Reading a nanobody interface on a fibronectin type-III domain protein

The target, a fibronectin type-III domain-containing protein from Dactylosporangium matsuzakiense: MPSGLTATPRNAGTIRLTWTDNSGNESGFTVLNGAASRNAGANATSFDWDGLAPGTYMCFKVRAYNPSGVSAYTPTAQESWACATTAAV

The starting nanobody: QVQLQESGGGLVQAGGSLRLSCAVSGISSPVEMYYWYRQAPGKQRELVAIILLGGRSGYADSAKGRFTISRDNTKNTVYLQMDNLKPEDTAVYYCNAYYDDGTYWGQGTQVTVSS

Folding the sequences together gives this model.
């Protein structure tokens, strides 16, 4: 399970997600915003979620996966998400 | 099975107000996150508002100060109060729910704002 997920705005269209990779056997990571998910590769500790409009508030979780299954998401509490707002134009 | 039912759309003159509702059935715990999205013809679907289980909310710049998202966990319903409507708010509005590692969408409700 990854840890320490932080979301920061990179620019008006992108939020950068960063985390600690605590696994050595993952095939990748799933980044989730509730409406969609996108994957990062094995050993990834960051992911840029692009395609967002300026001034967009968005919240994220991340989990590891491999052929055997998936880890829990981080942040683990049901109401806890890592959130950021894209920059204004 | 999880089902989302939107209501409250319609035709309104510019400057008017509408309140959208989205009721969720088939769940046994509160929805973790609701979104309202909208899509106008020929445009990409865009986020309007988000509300988390704990009640924290956020808005697209186009909605700030005019729209208010809220939720009633006893009725499993999310709302979008839309005030001071403008013709550019014309779109199909969709609710979206993240629940139990699943993502669910309503069929949408049409909002039309005439000048």
């Amino acid at each position: 399970m990854p840890s320490g997920l932080t979301a920061t705005p990179r620019n008006a269209g992108t939020i950068r997600l960063t985390w600690t990779d605590n696994s050595g056997n993952e095939s990748g990571f799933t980044v989730l915003n509730g409406a969609a998910s996108r994957n990062a590769g094995a050993n990834a500790t960051s992911f840029d979620w692009d395609g967002l409009a300026p001034g967009t508030y968005m919240c994220f979780k991340v989990r590891a996966y491999n052929p055997s299954g998936v880890s829990a998401y981080t942040p683990t509490a049901q109401e806890s998400w890592a959130c950021a707002t894209t920059a204004a134009v | 099975q999880v089902q989302l039912q939107e209501s409250g759309g319609g035709l309104v003159q510019a400057g008017g107000s509408l309140r959208l509702s989205c009721a969720v059935s088939g769940i046994s715990s509160p929805v973790e996150m609701y979104y309202w999205y909208r899509q106008a013809p020929g445009k990409q679907r865009e986020l309007v508002a988000i509300i988390l289980l704990g009640g924290r909310s956020g808005y697209a710049d186009s909605a700030k100060g005019r729209f208010t998202i809220s939720r009633d966990n006893t009725k499993n319903t999310v709302y979008l109060q839309m005030d001071n409507l403008k013709p550019e708010d014309t779109a199909v509005y969709y609710c979206n729910a993240y629940y139990d590692d699943g993502t669910y969408w309503g069929q949408g409700t049409q909002v039309t704002v005439s000048s």

The target site includes strand residues Leu32, Gly55 to Cys59, Arg63 and Cys83, and loop residues Asn33 to Ala35, Tyr73, Gln78, Glu79 and Trp81. Numbering runs sequentially along each chain, without an antibody scheme. Replacements are always in the binder, and each variant is built on and compared with the best design so far. Every structure, and every gain, loss or tie, is estimated by computation rather than measured.

Problem: How does Tyr35Gly/Gly58Lys, in the binding loops CDR1 and CDR2, compare with the start?

Solution: It ranks far lower, with no reliable pose. Binder Tyr35 packs against target Asn33, Gly34 and Ala35 and hydrogen-bonds to the Asn33 backbone, which glycine cannot reproduce. Lysine also adds bulk near target Tyr57, so either replacement could be responsible.

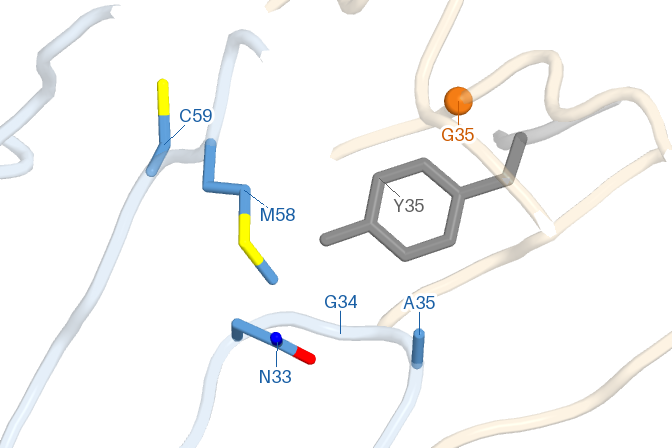
Tyr35Gly near target Asn33, Gly34 and Ala35, with the old side chain gray, the new one orange and target residues blue. In every panel, a dashed line is a polar contact in that particular model; the description keeps to bonds found in a majority of the models.

Problem: What follows from Leu53Asn/Arg56Leu/Tyr59Glu in CDR2, together with Asn96Ser in CDR3?

Solution: Predicted binding is far worse, and the placement is uncertain. Binder Leu53 originally rests on target Gln78 and Glu79, and binder Asn96 on target Ala35, while the other two positions only graze the surface. Weakened packing is plausible but cannot be traced to one replacement.

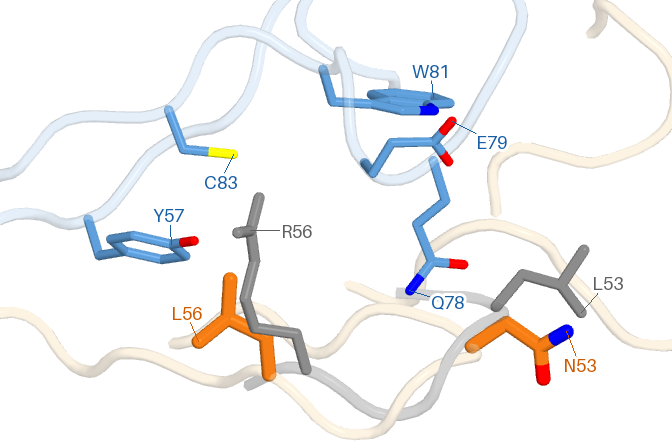
Arg56Leu and Leu53Asn beside target Tyr57, Gln78, Glu79 and Trp81.

Problem: Where does the CDR3 variant Asn96Leu/Tyr98Phe rank?

Solution: It roughly ties with the start, which is kept. Leucine still meets target Ala35, and phenylalanine keeps the tyrosine's packing on target Leu32, Gly34 and Trp81. Binder Glu32 gains a salt bridge to target Lys61 and a hydrogen bond to Trp81, while binder Tyr35 and Leu52 lose some packing. These shifts may cancel.

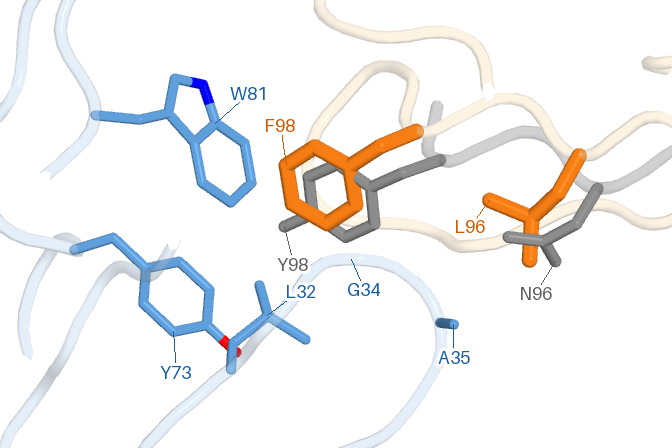
Tyr98Phe and Asn96Leu with target Leu32, Gly34, Ala35 and Trp81.

Problem: How does Tyr35Met/Tyr59Met/Asn96Leu/Tyr98Asp, spanning all three loops, fare?

Solution: This is a much poorer predicted binder, without a trustworthy pose. Aspartate puts a charge where the binder's Tyr98 ring lies against target Leu32 and Trp81, a likely mismatch. Methionine also gives up Tyr35's hydrogen bond, so the cause remains open.

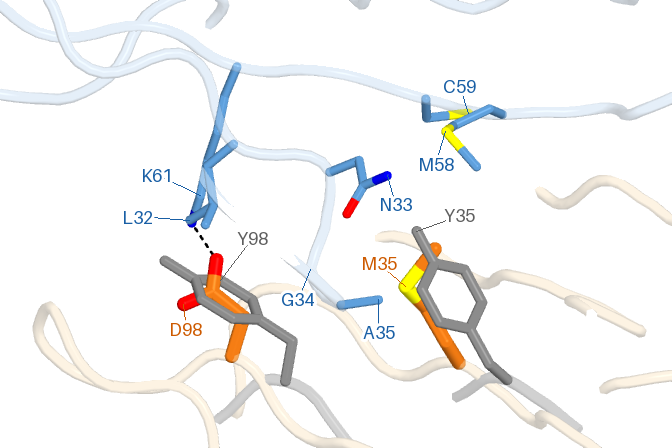
Tyr35Met and Tyr98Asp near target Leu32, Asn33, Gly34 and Ala35.

Problem: What happens with Met33Pro/Tyr98Phe, in CDR1 and CDR3?

Solution: The variant ranks lower and has no dependable pose. Binder Met33 packs on target Trp81, whereas proline is shorter and constrains the backbone. Because the earlier Phe98 variant holds level, proline is the likelier cause, though it is not tested alone.

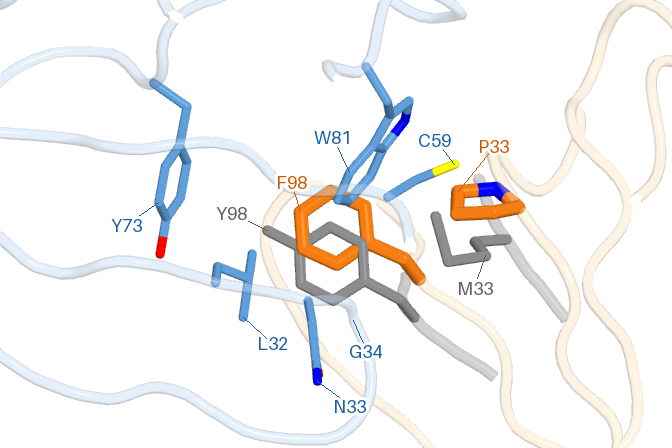
Tyr98Phe and Met33Pro around target Leu32, Gly34 and Trp81.

Problem: What is the effect of Tyr35Asn/Ile50Leu, in CDR1 and CDR2?

Solution: It ranks far higher and becomes the best design so far. Binder Asn35 only brushes target Asn33 to Ala35, giving up the tyrosine's packing and hydrogen bond. Binder Leu50 keeps isoleucine's contacts with target Tyr57 and Cys59 and adds Met58. In the binder framework, Leu47 now also reaches target Met58, and Trp105 reaches target Ala35. The smaller residue and differently branched leucine may let the surfaces settle together, but the credit belongs to the pair.

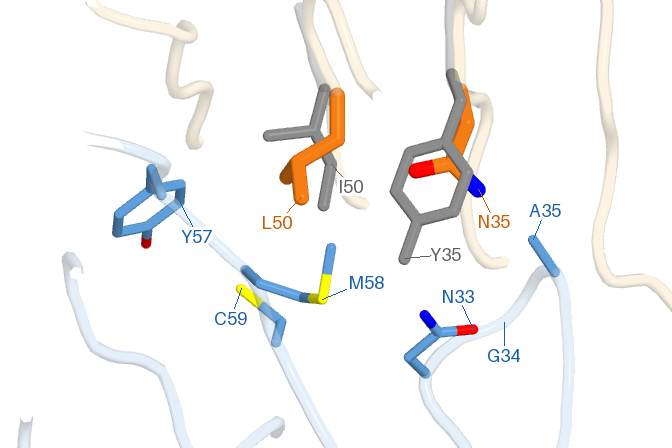
Tyr35Asn and Ile50Leu facing target Asn33 to Ala35 and Tyr57 to Cys59.

Problem: How does Glu32Asp/Ser57Asn/Asp101Glu/Thr103Ser, spread over the three loops, compare?

Solution: It is predicted to bind better, and all four replacements carry forward. Binder Asp32 hydrogen-bonds to target Gln78, where glutamate in the preceding design only packs. The longer Glu101 keeps the salt bridge to target Arg63 and reaches target Tyr73. Binder Ser103 hydrogen-bonds to the backbone of target Ala35 as well as Gly34, while binder Asn57 stays marginal. Better-matched polar side chains may explain the gain.

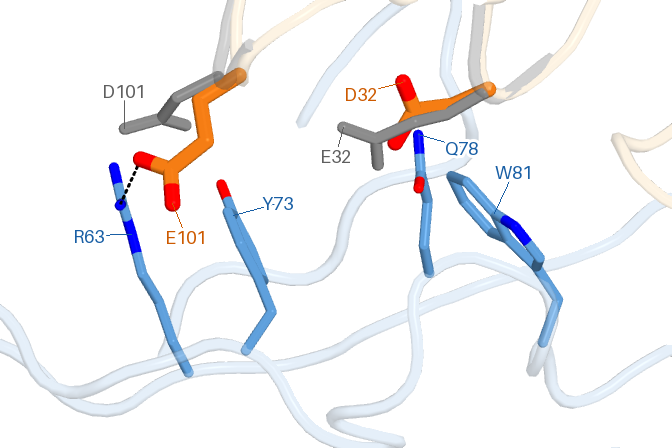
Glu32Asp and Asp101Glu with target Arg63, Tyr73 and Gln78.

Problem: What does Asn57Arg/Tyr59Ile do in CDR2?

Solution: The variant ranks better and is carried forward. Both positions scarcely touch target Tyr57, before or after. Elsewhere, binder Leu52, Leu53 and Glu101 lose packing on target Cys59, Glu79 and Tyr73, respectively. The contacts do not explain this improvement.

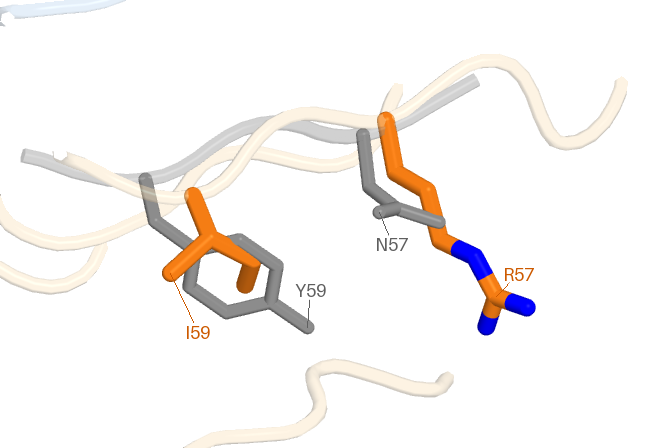
Tyr59Ile and Asn57Arg, with no target residue near enough to draw.

Problem: Where does Asn35Tyr/Leu52Phe/Arg56Tyr/Gly58Gln, in CDR1 and CDR2, stand?

Solution: It ranks far worse, and no convincing pose emerges. In the best design so far, binder Leu52 packs on target Trp81, while binder Arg56 hydrogen-bonds to that residue's backbone and lies against target Cys83. Three new rings and a glutamine may crowd the interface, and the arginine's bond is probably lost.

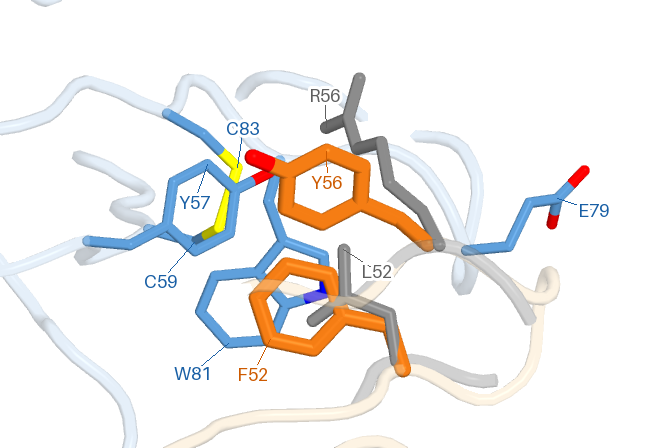
Arg56Tyr and Leu52Phe, laid onto the earlier design's pose, near target Tyr57, Trp81 and Cys83.

Problem: How does Leu50Ala/Leu52Gly/Ile59Leu/Tyr98Val, in CDR2 and CDR3, perform?

Solution: It is a far poorer predicted binder that cannot be placed reliably. Binder Leu50 covers target Tyr57 to Cys59, and binder Leu52 and Tyr98 both meet target Trp81. Shrinking all three probably strips away much of the nonpolar contact.

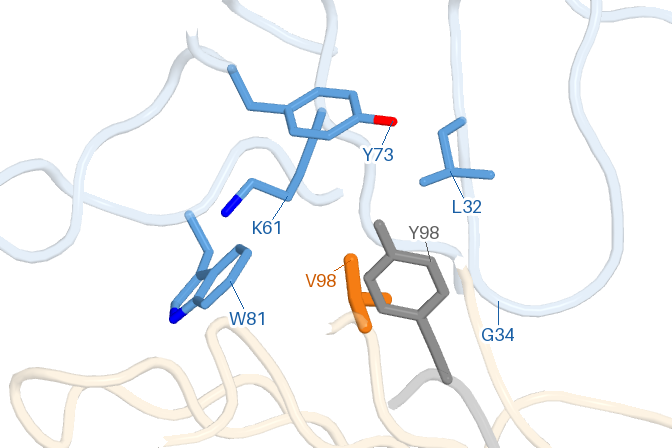
Tyr98Val beside target Leu32, Gly34 and Trp81.

Problem: What is the result of Tyr98Phe/Glu101Asp in CDR3?

Solution: It is predicted to bind worse. Binder Phe98 retains the packing on target Leu32, Gly34 and Trp81. Binder Asp101 keeps the salt bridge to target Arg63 and even adds a hydrogen bond to target Tyr73. Nothing in these contacts accounts for the decline.

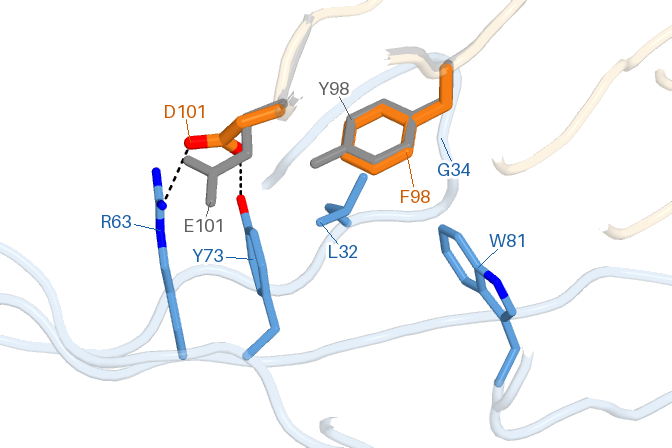
Tyr98Phe and Glu101Asp with target Leu32, Arg63, Tyr73 and Trp81.

Problem: How does Leu52Ile/Tyr98Phe, in CDR2 and CDR3, rank?

Solution: It ranks lower. Binder Ile52 adds target Cys59 and Glu79 to leucine's contact with Trp81, Phe98 keeps the ring's partners, and Glu101 regains target Tyr73. More contact evidently need not mean a better design. This variant and the previous one both lack Tyr98's hydroxyl, which may matter here, although neither isolates it.

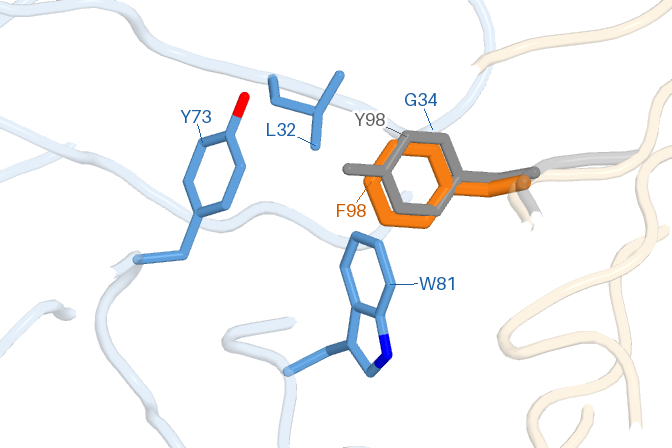
Tyr98Phe among target Leu32, Gly34, Tyr73 and Trp81.

Problem: What comes of Leu50Phe/Leu53Glu in CDR2?

Solution: Predicted binding is much worse, with no credible pose. Phenylalanine may be too large for binder Leu50's place against target Tyr57 to Cys59. Glutamate replaces a leucine resting on target Gln78 and could be repelled by neighboring Glu79.

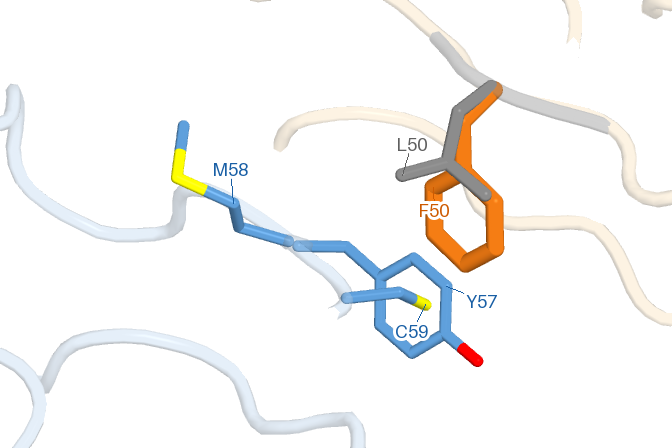
Leu50Phe, laid onto the earlier design's pose, against target Tyr57, Met58 and Cys59.

Problem: How does Gly58Leu/Asn96Tyr, in CDR2 and CDR3, fare?

Solution: It ranks far lower, and its pose is unresolved. Binder Asn96 packs on target Ala35, where leucine fits in an earlier variant but tyrosine may be too bulky. Binder Gly58 only skims target Tyr57, yet every variant replacing it fares badly, so it too may need to stay small.

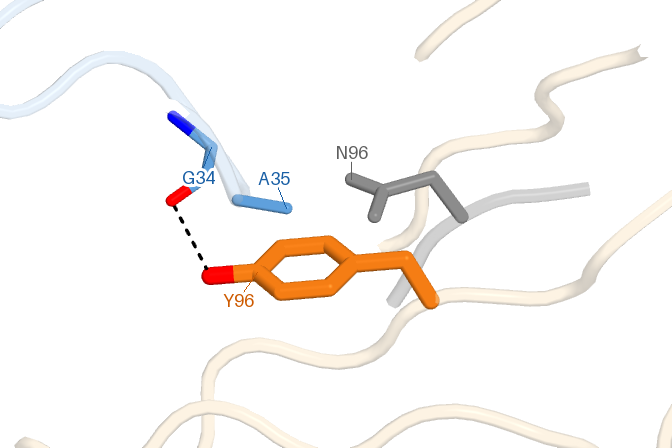
Asn96Tyr next to target Gly34 and Ala35.

Problem: What happens with Asn35Asp/Leu53Phe/Arg57Lys/Ser103Glu, across all three loops?

Solution: The variant ranks far worse and lacks a reliable pose. Binder Ser103 hydrogen-bonds to the backbone of target Gly34 and Ala35, a close fit that glutamate probably cannot match. Asp35 brings another negative charge to that loop, and Phe53 adds bulk near target Gln78, so the causes cannot be separated.

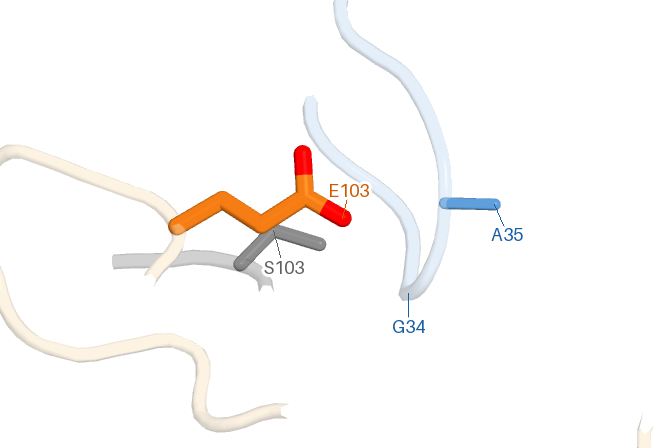
Ser103Glu beside target Gly34 and Ala35.

Problem: Where does Asp32Glu/Asn35Tyr/Leu50Ile/Tyr98Phe, also touching all three loops, rank?

Solution: It is predicted to bind far worse. Binder Glu32 trades the hydrogen bond to target Gln78 for a salt bridge to target Lys61. Binder Tyr35 again packs on target Asn33 to Ala35 and hydrogen-bonds to the backbones of target Asn33 and Cys59. Binder Phe98 keeps its partners, but Ile50 loses target Met58. The drop supports the value of Asn35 with Leu50, though the other replacements may contribute.

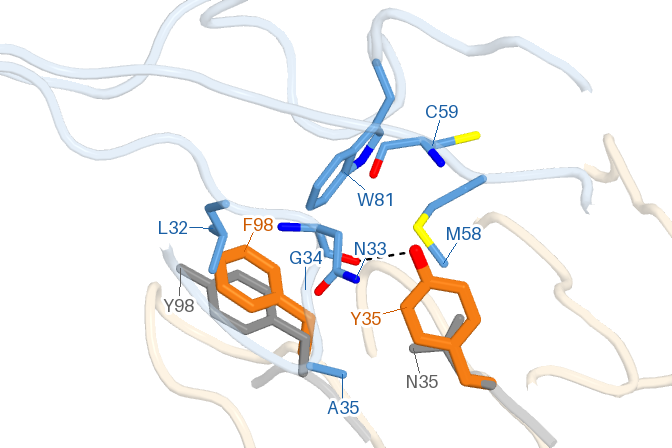
Tyr98Phe and Asn35Tyr near target Leu32 to Ala35, Cys59 and Trp81.

The best design overall is Glu32Asp/Tyr35Asn/Ile50Leu/Ser57Arg/Tyr59Ile/Asp101Glu/Thr103Ser relative to the start. It ranks far higher than the start and has a confidently predicted interface.

Its sequence: QVQLQESGGGLVQAGGSLRLSCAVSGISSPVDMYNWYRQAPGKQRELVALILLGGRRGIADSAKGRFTISRDNTKNTVYLQMDNLKPEDTAVYYCNAYYDEGSYWGQGTQVTVSS

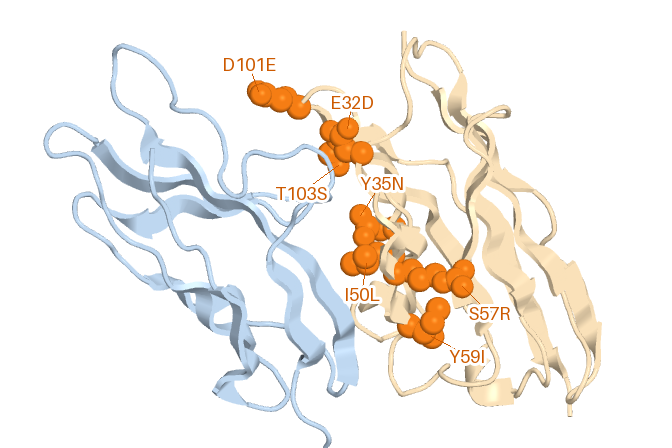
The whole final complex, with the target pale blue, the binder pale orange and side chains that differ from the start as orange spheres.

The predictions favor a nonpolar center. Binder Leu47 and Leu50 cover the target strand from Thr56 to Cys59, while binder Met33, Leu52 and Tyr98 gather around target Trp81, the tyrosine also meeting target Leu32 and Gly34. Binder Tyr37, Asn96 and Trp105 pack on target Ala35, and binder Leu53 on target Gln78. The largest gain pairs a compact, neutral asparagine at binder position 35 with leucine at 50.

Around this center, the predictions favor well-placed polar groups: binder Asp32 for target Gln78, an acid at binder 101 for target Arg63, binder Ser103 for the target's Gly34 and Ala35 backbone, and binder Arg56 for the target's Trp81 backbone. Binder Arg57 and Ile59 help as a pair for unclear reasons.

They disfavor variants that shrink the central nonpolar residues, put new rings at binder 50, 52, 53 or 96, introduce acids at 35, 53, 98 or 103, or replace Gly58. No variant with Phe98 improves on its parent. Since every variant combines replacements, these preferences are inferences about individual positions.